# Fitting an antibody to an acidic helical face of HigA

This site asked an antibody to do two things at once: cover aromatic and aliphatic side chains on a largely helical surface, and satisfy the carboxylates scattered among them. Burying nonpolar surface is generally favorable, but stripping water from an acid is costly unless a polar partner takes its place.

The target was a HigA family addiction module antitoxin from Ruminococcus flavefaciens, possibly a single domain of it: MNEHIQFHPGYYLQEIIVDMNITVEEFSEITKINKEEINSILDGKIPVNADISKKLSDALCLSEELWLNLQKHYDEFVHNER

The starting binder was an antibody Fv, with heavy-chain and light-chain variable domains: VH: QVQLVQSGAEVKKPGSSVKVSCKASGGNILSYLISWVRQAPGQGLEWMGWIMGALGKTNYAQKFQGRVIITADESSNTAYMELNSLKSEDTAVYYCAKNPDEKTSSGRPVPTRALGIWGQGTMVTVSS VL: DIVLTQTPLSLPVSLGDQASISCRSSQSLLHSDGNTYLHWYLQKPGQSPKLLIYKVSNRASGVPDRFSGSGSGTDFTLKISRVEAEDLGVYFCSQSVQGYQATFGAGTKLELK

Structure prediction before any mutation:
């Protein structure tokens, strides 16, 4: 396999939720991101935008830049696959 | 196929420190969930902590909090576990392990919380 | 702390036997997300552990279908329908219901009679 694979930010988000040992509903309450948006990110259906990145960063004490960079790298991967 | 290759055996004196390396032969170490688990001779397995390098996030078992430091380095594709203030009861084989590569039918990673791929282990012996 | 108790600690078998290993948890391993976080590993002599079963009953990639897991709540079983020489070693159950901080059973040694 010579293909470089870049995961959607939802992959990393899933691992964080698992590490916190909480449900998606509880994570929604903590982050103030609605449950439908969280599930869509986890499924790789929507991006982590600036608003979502800020909510995640505020709740998790991580930088907005980390989330936006993960999304950027994924977007570049998908573009190159087309 | 990802392989995790660990550094060689070490003999240490009480009070010193050890730093065990765990190099991924493929992929990007920062994208993996890397746990460290140890096994004293003839005994069971003990989880020490984990790192997700892409987010700079670590978590340590309470027993090791303050003594263990887990890091990852993208340029060398290597995770590290450093254990300080060594005692004889720290004599053990130390393993790194990554999340399994299980996915749903839609391609989403399966949240297993299991340890899928293990390094070969590093024996650390603490004796005077 | 969640304690996992495995029985038996030693299980002598003949090749071709069915083997059954029990793991009992001090607390339910059912998470509010609906998953039960109980896993099985095999450690052969001189080797690192290998994941066999995750979340009670799901075989990891490459694990033969003679291995099966079952159970719920606090009681779990690993079965081997027909023991082969390559199956000998120590079996560990493990739980991760409270995040990635795992605890492990003491192990069950599957060995020849």
């Amino acid at each position: 396999m010579n293909e470089h694979i870049q995961f959607h930010p939802g992959y990393y988000l899933q691992e964080i939720i698992v590490d916190m040992n909480i449900t998606v509903e509880e994570f929604s309450e903590i982050t103030k991101i609605n449950k439908e948006e969280i599930n869509s990110i986890l499924d790789g259906k929507i991006p982590v935008n600036a608003d979502i990145s800020k909510k995640l960063s505020d709740a998790l004490c991580l930088s907005e830049e980390l989330w936006l960079n993960l999304q950027k790298h994924y977007d570049e991967f998908v573009h190159n696959e087309r | 196929q990802v392989q995790l290759v660990q550094s060689g055996a070490e003999v240490k004196k009480p009070g010193s420190s050890v730093k065990v390396s765990c190099k991924a032969s493929g992929g990007n170490i920062l994208s993996y969930l890397i746990s460290w688990v140890r096994q004293a001779p003839g005994q069971g397995l003990e989880w020490m902590g984990w790192i997700m390098g892409a987010l700079g996030k670590t978590n340590y078992a309470q027993k090791f909090q303050g003594r263990v430091i887990i890091t990852a380095d993208e340029s060398s594709n290597t995770a590290y576990m450093e254990l300080n203030s060594l005692k004889s009861e720290d004599t053990a084989v130390y393993y790194c392990a990554k999340n399994p590569d299980e996915k749903t039918s839609s391609g989403r990673p399966v949240p297993t919380r299991a340890l899928g791929i293990w390094g070969q282990g590093t024996m650390v012996t603490v004796s005077s | 702390d969640i304690v996992l108790t495995q029985t038996p600690l030693s299980l002598p078998v003949s090749l071709g036997d069915q083997a059954s290993i029990s793991c009992r948890s001090s607390q339910s391993l059912l998470h509010s997300d609906g998953n039960t976080y109980l896993h099985w590993y095999l450690q052969k002599p001189g080797q690192s552990p290998k994941l066999l079963i995750y979340k009670v009953s799901n075989r990891a990639s490459g694990v033969p279908d003679r291995f099966s897991g079952s159970g719920s709540g606090t009681d779990f079983t690993l079965k081997i329908s027909r023991v082969e020489a390559e199956d000998l070693g120590v079996y560990f159950c493990s739980q991760s219901v409270q995040g990635y901080q795992a605890t492990f059973g003491a192990g069950t040694k599957l060995e020849l009679k």

Numbering runs sequentially along each chain rather than by an antibody convention. All structures and binding outcomes here were predicted by computer, and none was measured.

In the starting model, heavy-chain CDR-H2 laid Leu55 against a hydrophobic patch and paired Lys57 with target Asp19. CDR-H3 reached target Tyr11, Gln14, Val18 and Asp43, while light-chain His31 and Tyr100 hydrogen-bonded to target Asn21 and Glu15, respectively.

## Mutant 1

Per the model, threonine in place of heavy-chain Val110 probably boosted affinity. The valine, in CDR-H3, had made no consistent contact, whereas threonine grazed target Tyr11 and Gln14. Heavy-chain Lys57 also settled against target Ile16. A hydroxyl may have suited those polar neighbors better than a methyl, though such light contacts explained little. This mutant became the current lead.

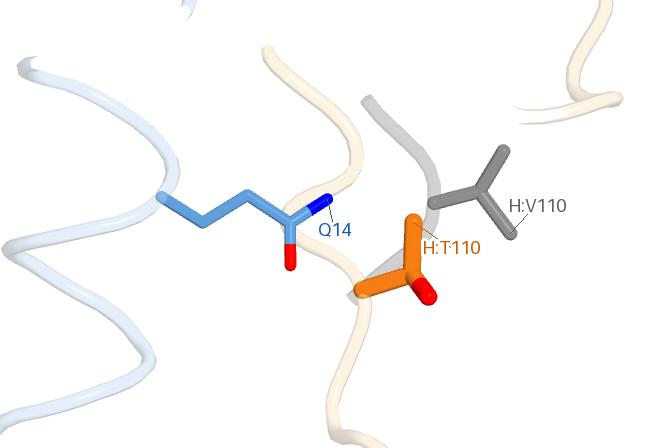
Threonine in place of heavy-chain Val110, with the old side chain gray, the new one orange and target Gln14 blue. Each close-up shows one of several predicted models, with close polar atoms joined by dashes; only those that persist from model to model count as bonds in the text.

## Mutant 2

Relative to the current lead, arginine in place of heavy-chain Lys57, together with leucine in place of heavy-chain Pro109, strengthened the predicted association. Arginine kept the salt bridge to target Asp19 but gave up the contact with Ile16. In CDR-H3, proline had only skimmed target Tyr11, Gln14, Leu42 and Asp43, while leucine lay against Phe7.

The pose shifted as well. Heavy-chain Met52 moved from target Tyr12 to Glu15, heavy-chain Ala54 and Leu55 closed on that tyrosine, and heavy-chain Ser31 lost its hydrogen bonds to target Gln6 and Tyr12. Better coverage of the aromatic rings plausibly helped, but neither mutation could be credited alone. Both were carried forward.

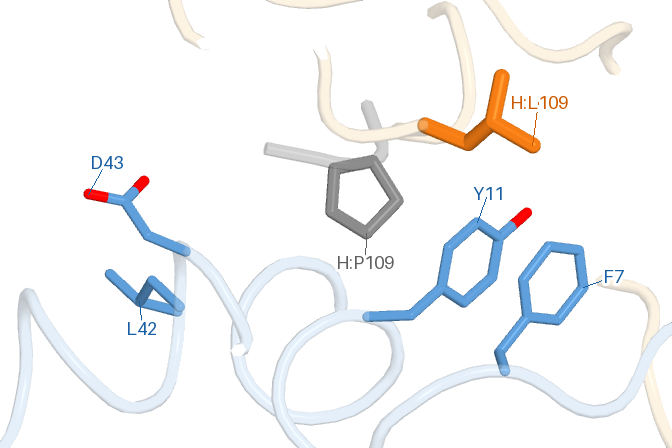
Leucine in place of heavy-chain Pro109, with target Phe7, Tyr11, Leu42 and Asp43.

## Mutant 3

For leucine in place of heavy-chain Arg108, the computed verdict was an impaired binder. This CDR-H3 arginine had rested on target Asp43 and Gly44 and hydrogen-bonded to the Asp43 backbone. Leucine touched target His8 and Asp43, and heavy-chain Leu55 picked up target Leu66. That packing apparently could not replace a positively charged hydrogen-bond donor beside an acid, so the arginine stayed.

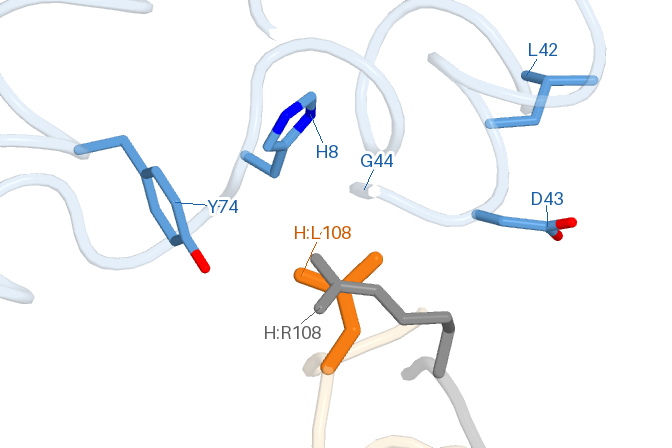
Leucine in place of heavy-chain Arg108, with target His8, Leu42, Asp43, Gly44 and Tyr74.

## Mutant 4

Benchmarked against the current lead, the mutant with leucine in place of heavy-chain Met52 and serine in place of heavy-chain Ala54 ranked far lower for predicted binding. These CDR-H2 residues had contacted target Glu15 and Tyr12, respectively. The mutant could not be placed reliably, leaving no new contacts to read. Branched leucine may have fitted less well than flexible methionine, or serine may have disturbed a nonpolar contact. Neither was kept.

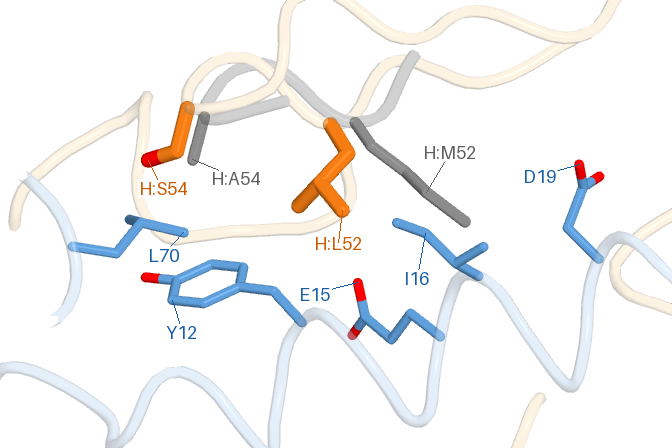
Leucine and serine in place of heavy-chain Met52 and Ala54, with target Tyr12, Glu15, Ile16, Asp19 and Leu70.

## Mutant 5

According to the model, tyrosine in place of heavy-chain Leu55, with lysine in place of heavy-chain Arg57, probably lowered affinity a great deal. Leucine had nestled against target Tyr12 and Ile16, and arginine had paired with Asp19. No trustworthy pose emerged for the mutant. Lysine had formed that salt bridge in earlier designs, which made the bulky tyrosine the likelier cause, although this pair could not establish it. The lead was unchanged.

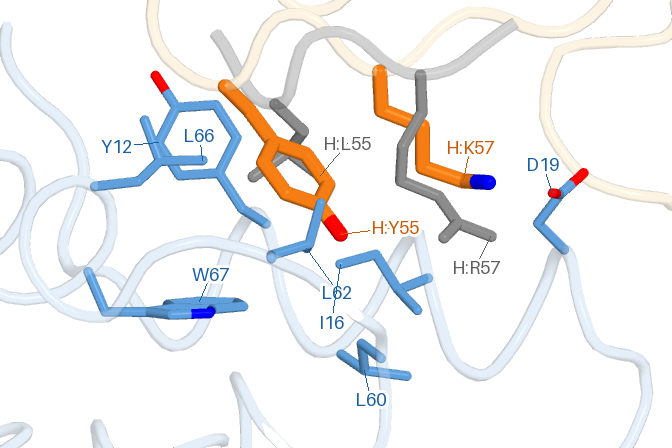
Tyrosine and lysine in place of heavy-chain Leu55 and Arg57, with target Tyr12, Ile16, Asp19, Leu62, Leu66 and Trp67.

## Mutant 6

Compared with the current lead, tyrosine in place of heavy-chain Arg113 greatly weakened the modelled association. The arginine, in CDR-H3, had leaned on target Val18, and with tyrosine the model found no convincing arrangement. That modest contact hardly accounted for so large a loss, so the arginine may also have helped through its charge or by shaping the loop. It was retained.

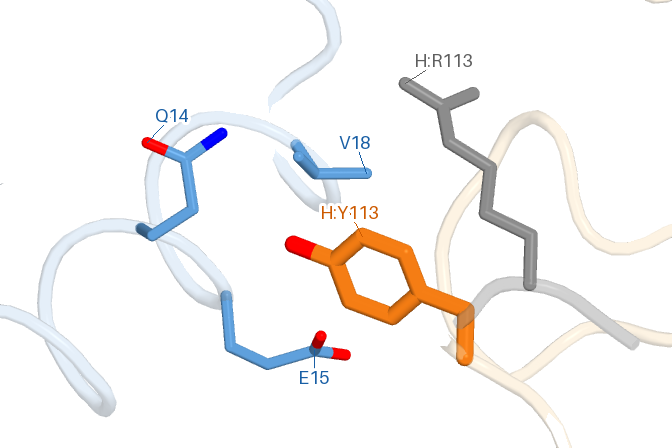
Tyrosine in place of heavy-chain Arg113, with target Gln14, Glu15 and Val18.

## Mutant 7

For tyrosine in place of heavy-chain Leu55, this time alone, the prediction was a severely impaired binder. Where leucine had fitted against target Tyr12 and Ile16, there was again no dependable pose. Tyrosine was therefore enough to do the damage even with heavy-chain Arg57 present, perhaps because the patch could not accommodate a long, rigid ring with a polar tip. Leucine stayed.

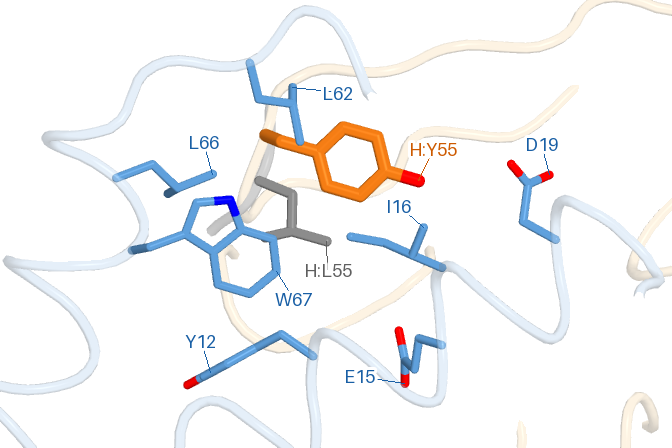
Tyrosine in place of heavy-chain Leu55, with target Tyr12, Ile16, Leu62, Leu66 and Trp67.

## Mutant 8

Set against the current lead, the mutant with tryptophan in place of heavy-chain Pro111 and asparagine in place of light-chain Tyr100 ranked far lower for computed binding. The proline had contacted target Tyr11 and Glu15, and the CDR-L3 tyrosine had covered target Glu15 and Val18. The mutant's placement was too uncertain to interpret. Crowding by the indole and loss of the tyrosine's broad surface were both plausible causes, and both mutations were dropped.

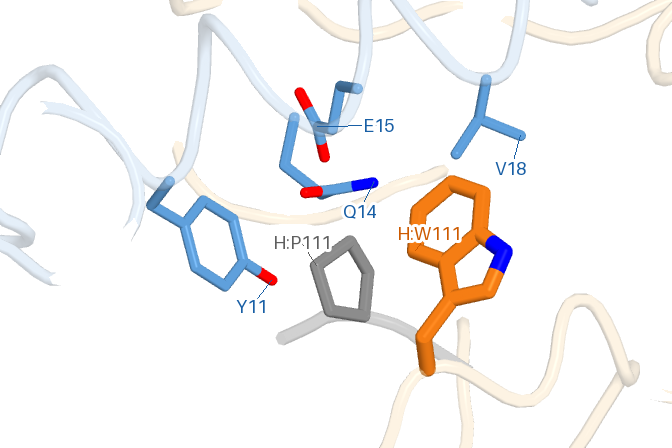
Tryptophan in place of heavy-chain Pro111, laid onto the earlier design's pose, with target Tyr11, Gln14, Glu15 and Val18.

## Mutant 9

Per the model, histidine in place of heavy-chain Met52, with isoleucine in place of heavy-chain Leu109, probably lowered affinity. Histidine kept methionine's contact with target Glu15, added a hydrogen bond to it and reached Tyr12. Isoleucine lay against target Tyr11, whereas leucine had met Phe7. Heavy-chain Arg108 exchanged its backbone hydrogen bond to target Asp43 for a salt bridge.

Those polar gains did not explain the decline. Leaving target Phe7 or desolvating the histidine may have cost more than they returned. The lead stood.

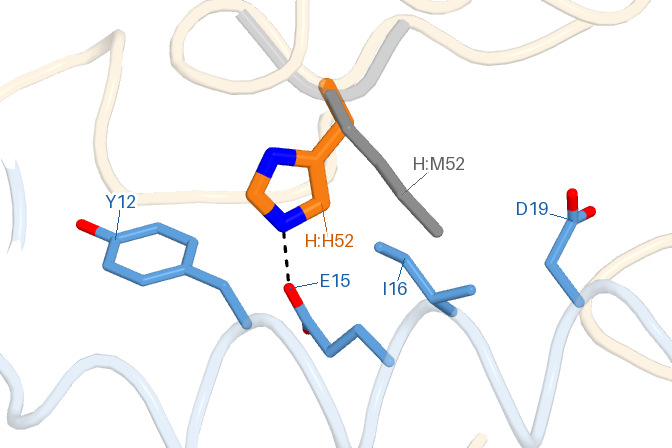
Histidine in place of heavy-chain Met52, with target Tyr12, Glu15, Ile16 and Asp19.

## Mutant 10

Relative to the current lead, lysine in place of heavy-chain Pro111 greatly strengthened the predicted association. Lysine preserved proline's packing against target Tyr11 and Glu15 and added a salt bridge to Glu15. Its methylenes apparently supplied the nonpolar surface, while its amine gave a countercharge to an acid already flanked by the antibody.

Nearby, heavy-chain Arg108 traded its hydrogen bond to the target Asp43 backbone for a salt bridge, hydrogen-bonded to Asn39 and packed against Leu42. Removing the proline may have let the loop settle differently. This mutant became the current lead.

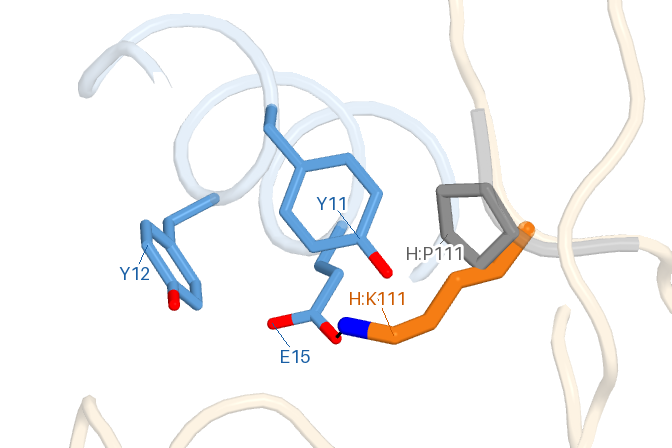
Lysine in place of heavy-chain Pro111, with target Tyr11, Tyr12 and Glu15.

## Mutant 11

With asparagine in place of heavy-chain Arg113, the model's verdict was a much poorer binder. Both side chains merely brushed target Val18, and heavy-chain Tyr32 gained a contact with target Phe7, so the contacts offered no explanation. Tyrosine and asparagine had now both fared badly here, suggesting a role for arginine in loop structure or in attraction to the acidic surface. The mutation was discarded.

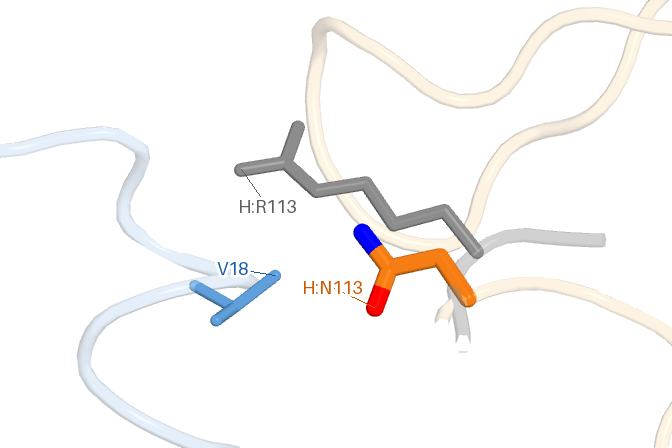
Asparagine in place of heavy-chain Arg113, with target Val18.

## Mutant 12

Benchmarked against the current lead, asparagine in place of light-chain Gly99 ranked far lower for predicted binding. The glycine had made only glancing contact with target Val18, and the mutant yielded no credible complex. CDR-L3 may have needed a backbone conformation favored by glycine, or lacked room for a side chain there. Glycine was kept.

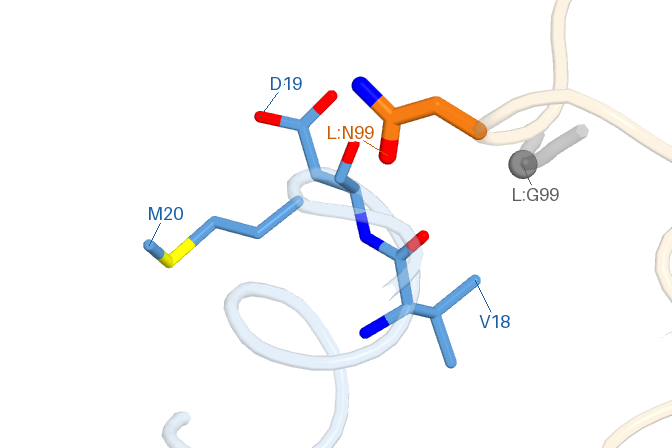
Asparagine in place of light-chain Gly99, laid onto the earlier design's pose, with target Val18, Asp19 and Met20.

## Mutant 13

By the model's estimate, serine in place of heavy-chain Gly27 probably left affinity about the same. This CDR-H1 position swapped a faint contact with target Asn2 for one with His4. Heavy-chain Glu74 also met target Met1, and heavy-chain Lys111 hydrogen-bonded to target Tyr11, without evident benefit. The position seemed peripheral enough to tolerate a small side chain, but the mutation was not carried forward.

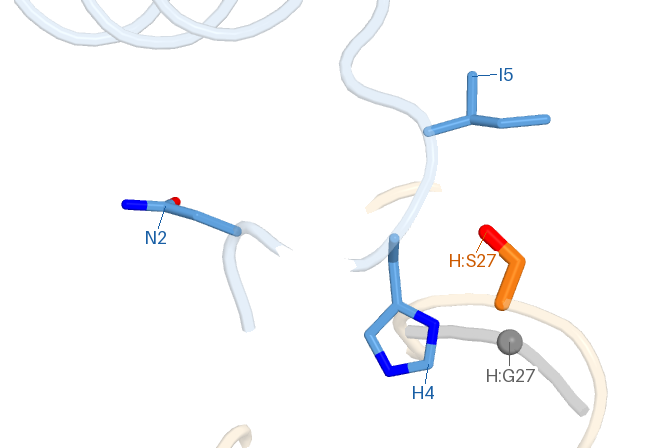
Serine in place of heavy-chain Gly27, with target Asn2, His4 and Ile5.

## Mutant 14

Compared with the current lead, glutamate in place of heavy-chain Leu55 sharply weakened the computed association. The antibody adopted a different pose, with glutamate against target Met20 instead of leucine against Tyr12 and Ile16. A carboxylate was presumably expensive to bury on a hydrophobic patch bordered by acids. The lead kept its leucine.

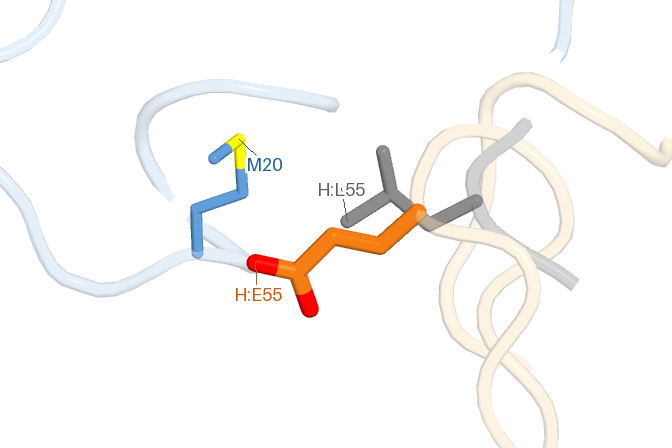
Glutamate in place of heavy-chain Leu55, with target Met20 and the old binder laid onto the new pose.

## Mutant 15

For tyrosine in place of light-chain Gly99 and tryptophan in place of light-chain Tyr100, the predicted verdict was a badly impaired binder. The original pair had sat by target Val18, with the tyrosine also covering Glu15, whereas the mutant had no well-defined pose. Added bulk may have overcrowded CDR-L3. That fitted the earlier loss on replacing the glycine, but left tryptophan's own effect unknown. Neither mutation was adopted.

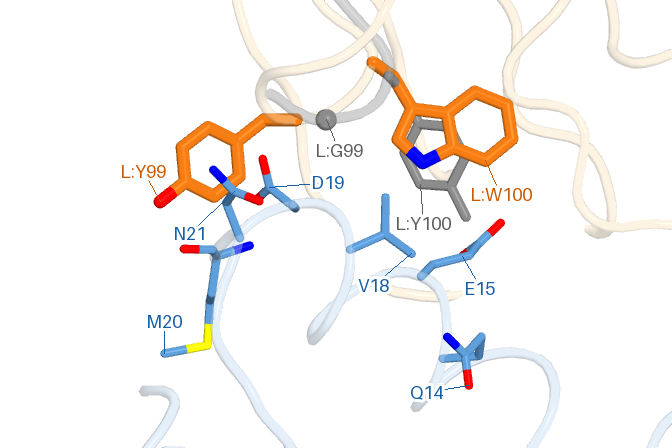
Tyrosine and tryptophan in place of light-chain Gly99 and Tyr100, laid onto the earlier design's pose, with target Glu15, Val18, Asp19 and Asn21.

## Mutant 16

Set against the current lead, the mutant with lysine in place of heavy-chain Gly27 and glutamate in place of heavy-chain Arg57 ranked far lower for modelled binding. In a shifted pose, lysine grazed target Tyr12 where glycine had grazed Asn2. Glutamate found no steady partner, and the salt bridge to target Asp19 was gone. Heavy-chain Ser31 lost its packing against target Phe7, as did heavy-chain Lys111 against target Tyr11 and Glu15. Repulsion between glutamate and target Asp19 was a reasonable inference, though the new lysine may have contributed. Both mutations were rejected.

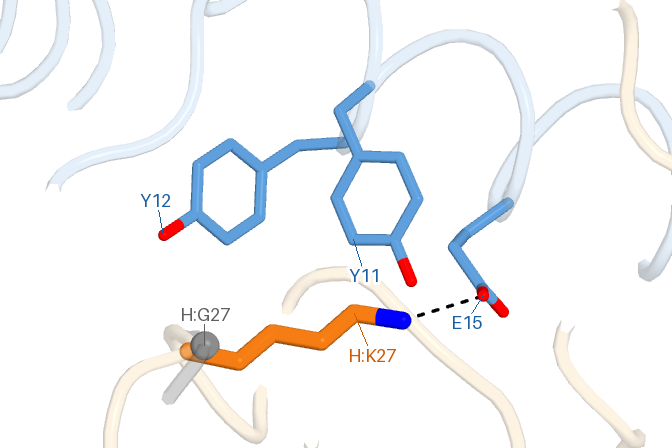
Lysine in place of heavy-chain Gly27, with target Tyr11, Tyr12 and Glu15 and the old binder laid onto the new pose.

## The resulting design and what the target asked of it

The best design was mutant 10, which ranked far above the start for predicted binding. Its heavy chain carried arginine in place of Lys57, leucine in place of Pro109, threonine in place of Val110 and lysine in place of Pro111.

Its sequence was: VH: QVQLVQSGAEVKKPGSSVKVSCKASGGNILSYLISWVRQAPGQGLEWMGWIMGALGRTNYAQKFQGRVIITADESSNTAYMELNSLKSEDTAVYYCAKNPDEKTSSGRLTKTRALGIWGQGTMVTVSS VL: DIVLTQTPLSLPVSLGDQASISCRSSQSLLHSDGNTYLHWYLQKPGQSPKLLIYKVSNRASGVPDRFSGSGSGTDFTLKISRVEAEDLGVYFCSQSVQGYQATFGAGTKLELK

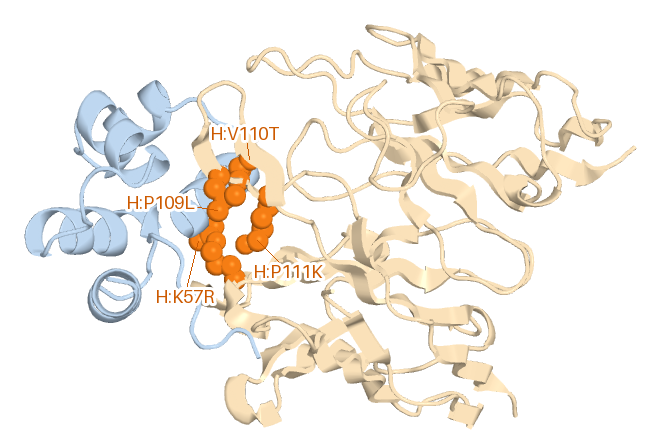
The whole final complex, with the target pale blue, the binder pale orange and the side chains that differ from the start as orange spheres.

The predictions favored long, positively charged side chains opposite the target's acids: heavy-chain Arg57 at target Asp19, Arg108 at Asp43 and Lys111 at Glu15, the last being the largest gain from a single mutation. Between these, they favored moderately sized nonpolar residues, with heavy-chain Leu55 on target Tyr12 and Ile16, and heavy-chain Leu109 on target Phe7 and Tyr11. Heavy-chain Met52 and Ala54 added to that packing, although, like Leu109, they were only ever varied in pairs of mutations. Light-chain Tyr100 covered target Glu15 and Val18, while heavy-chain Asp101 and light-chain His31, both untested, hydrogen-bonded to target Tyr11 and Asn21.

The predictions also favored heavy-chain Thr110 and Arg113 and light-chain Gly99 despite their slight contacts, so a residue that hardly met the target was not necessarily free to change. They argued against tyrosine or an acid at heavy-chain position 55, against trading heavy-chain Arg108 for leucine and, less conclusively, against an acid facing target Asp19 or extra bulk in CDR-L3.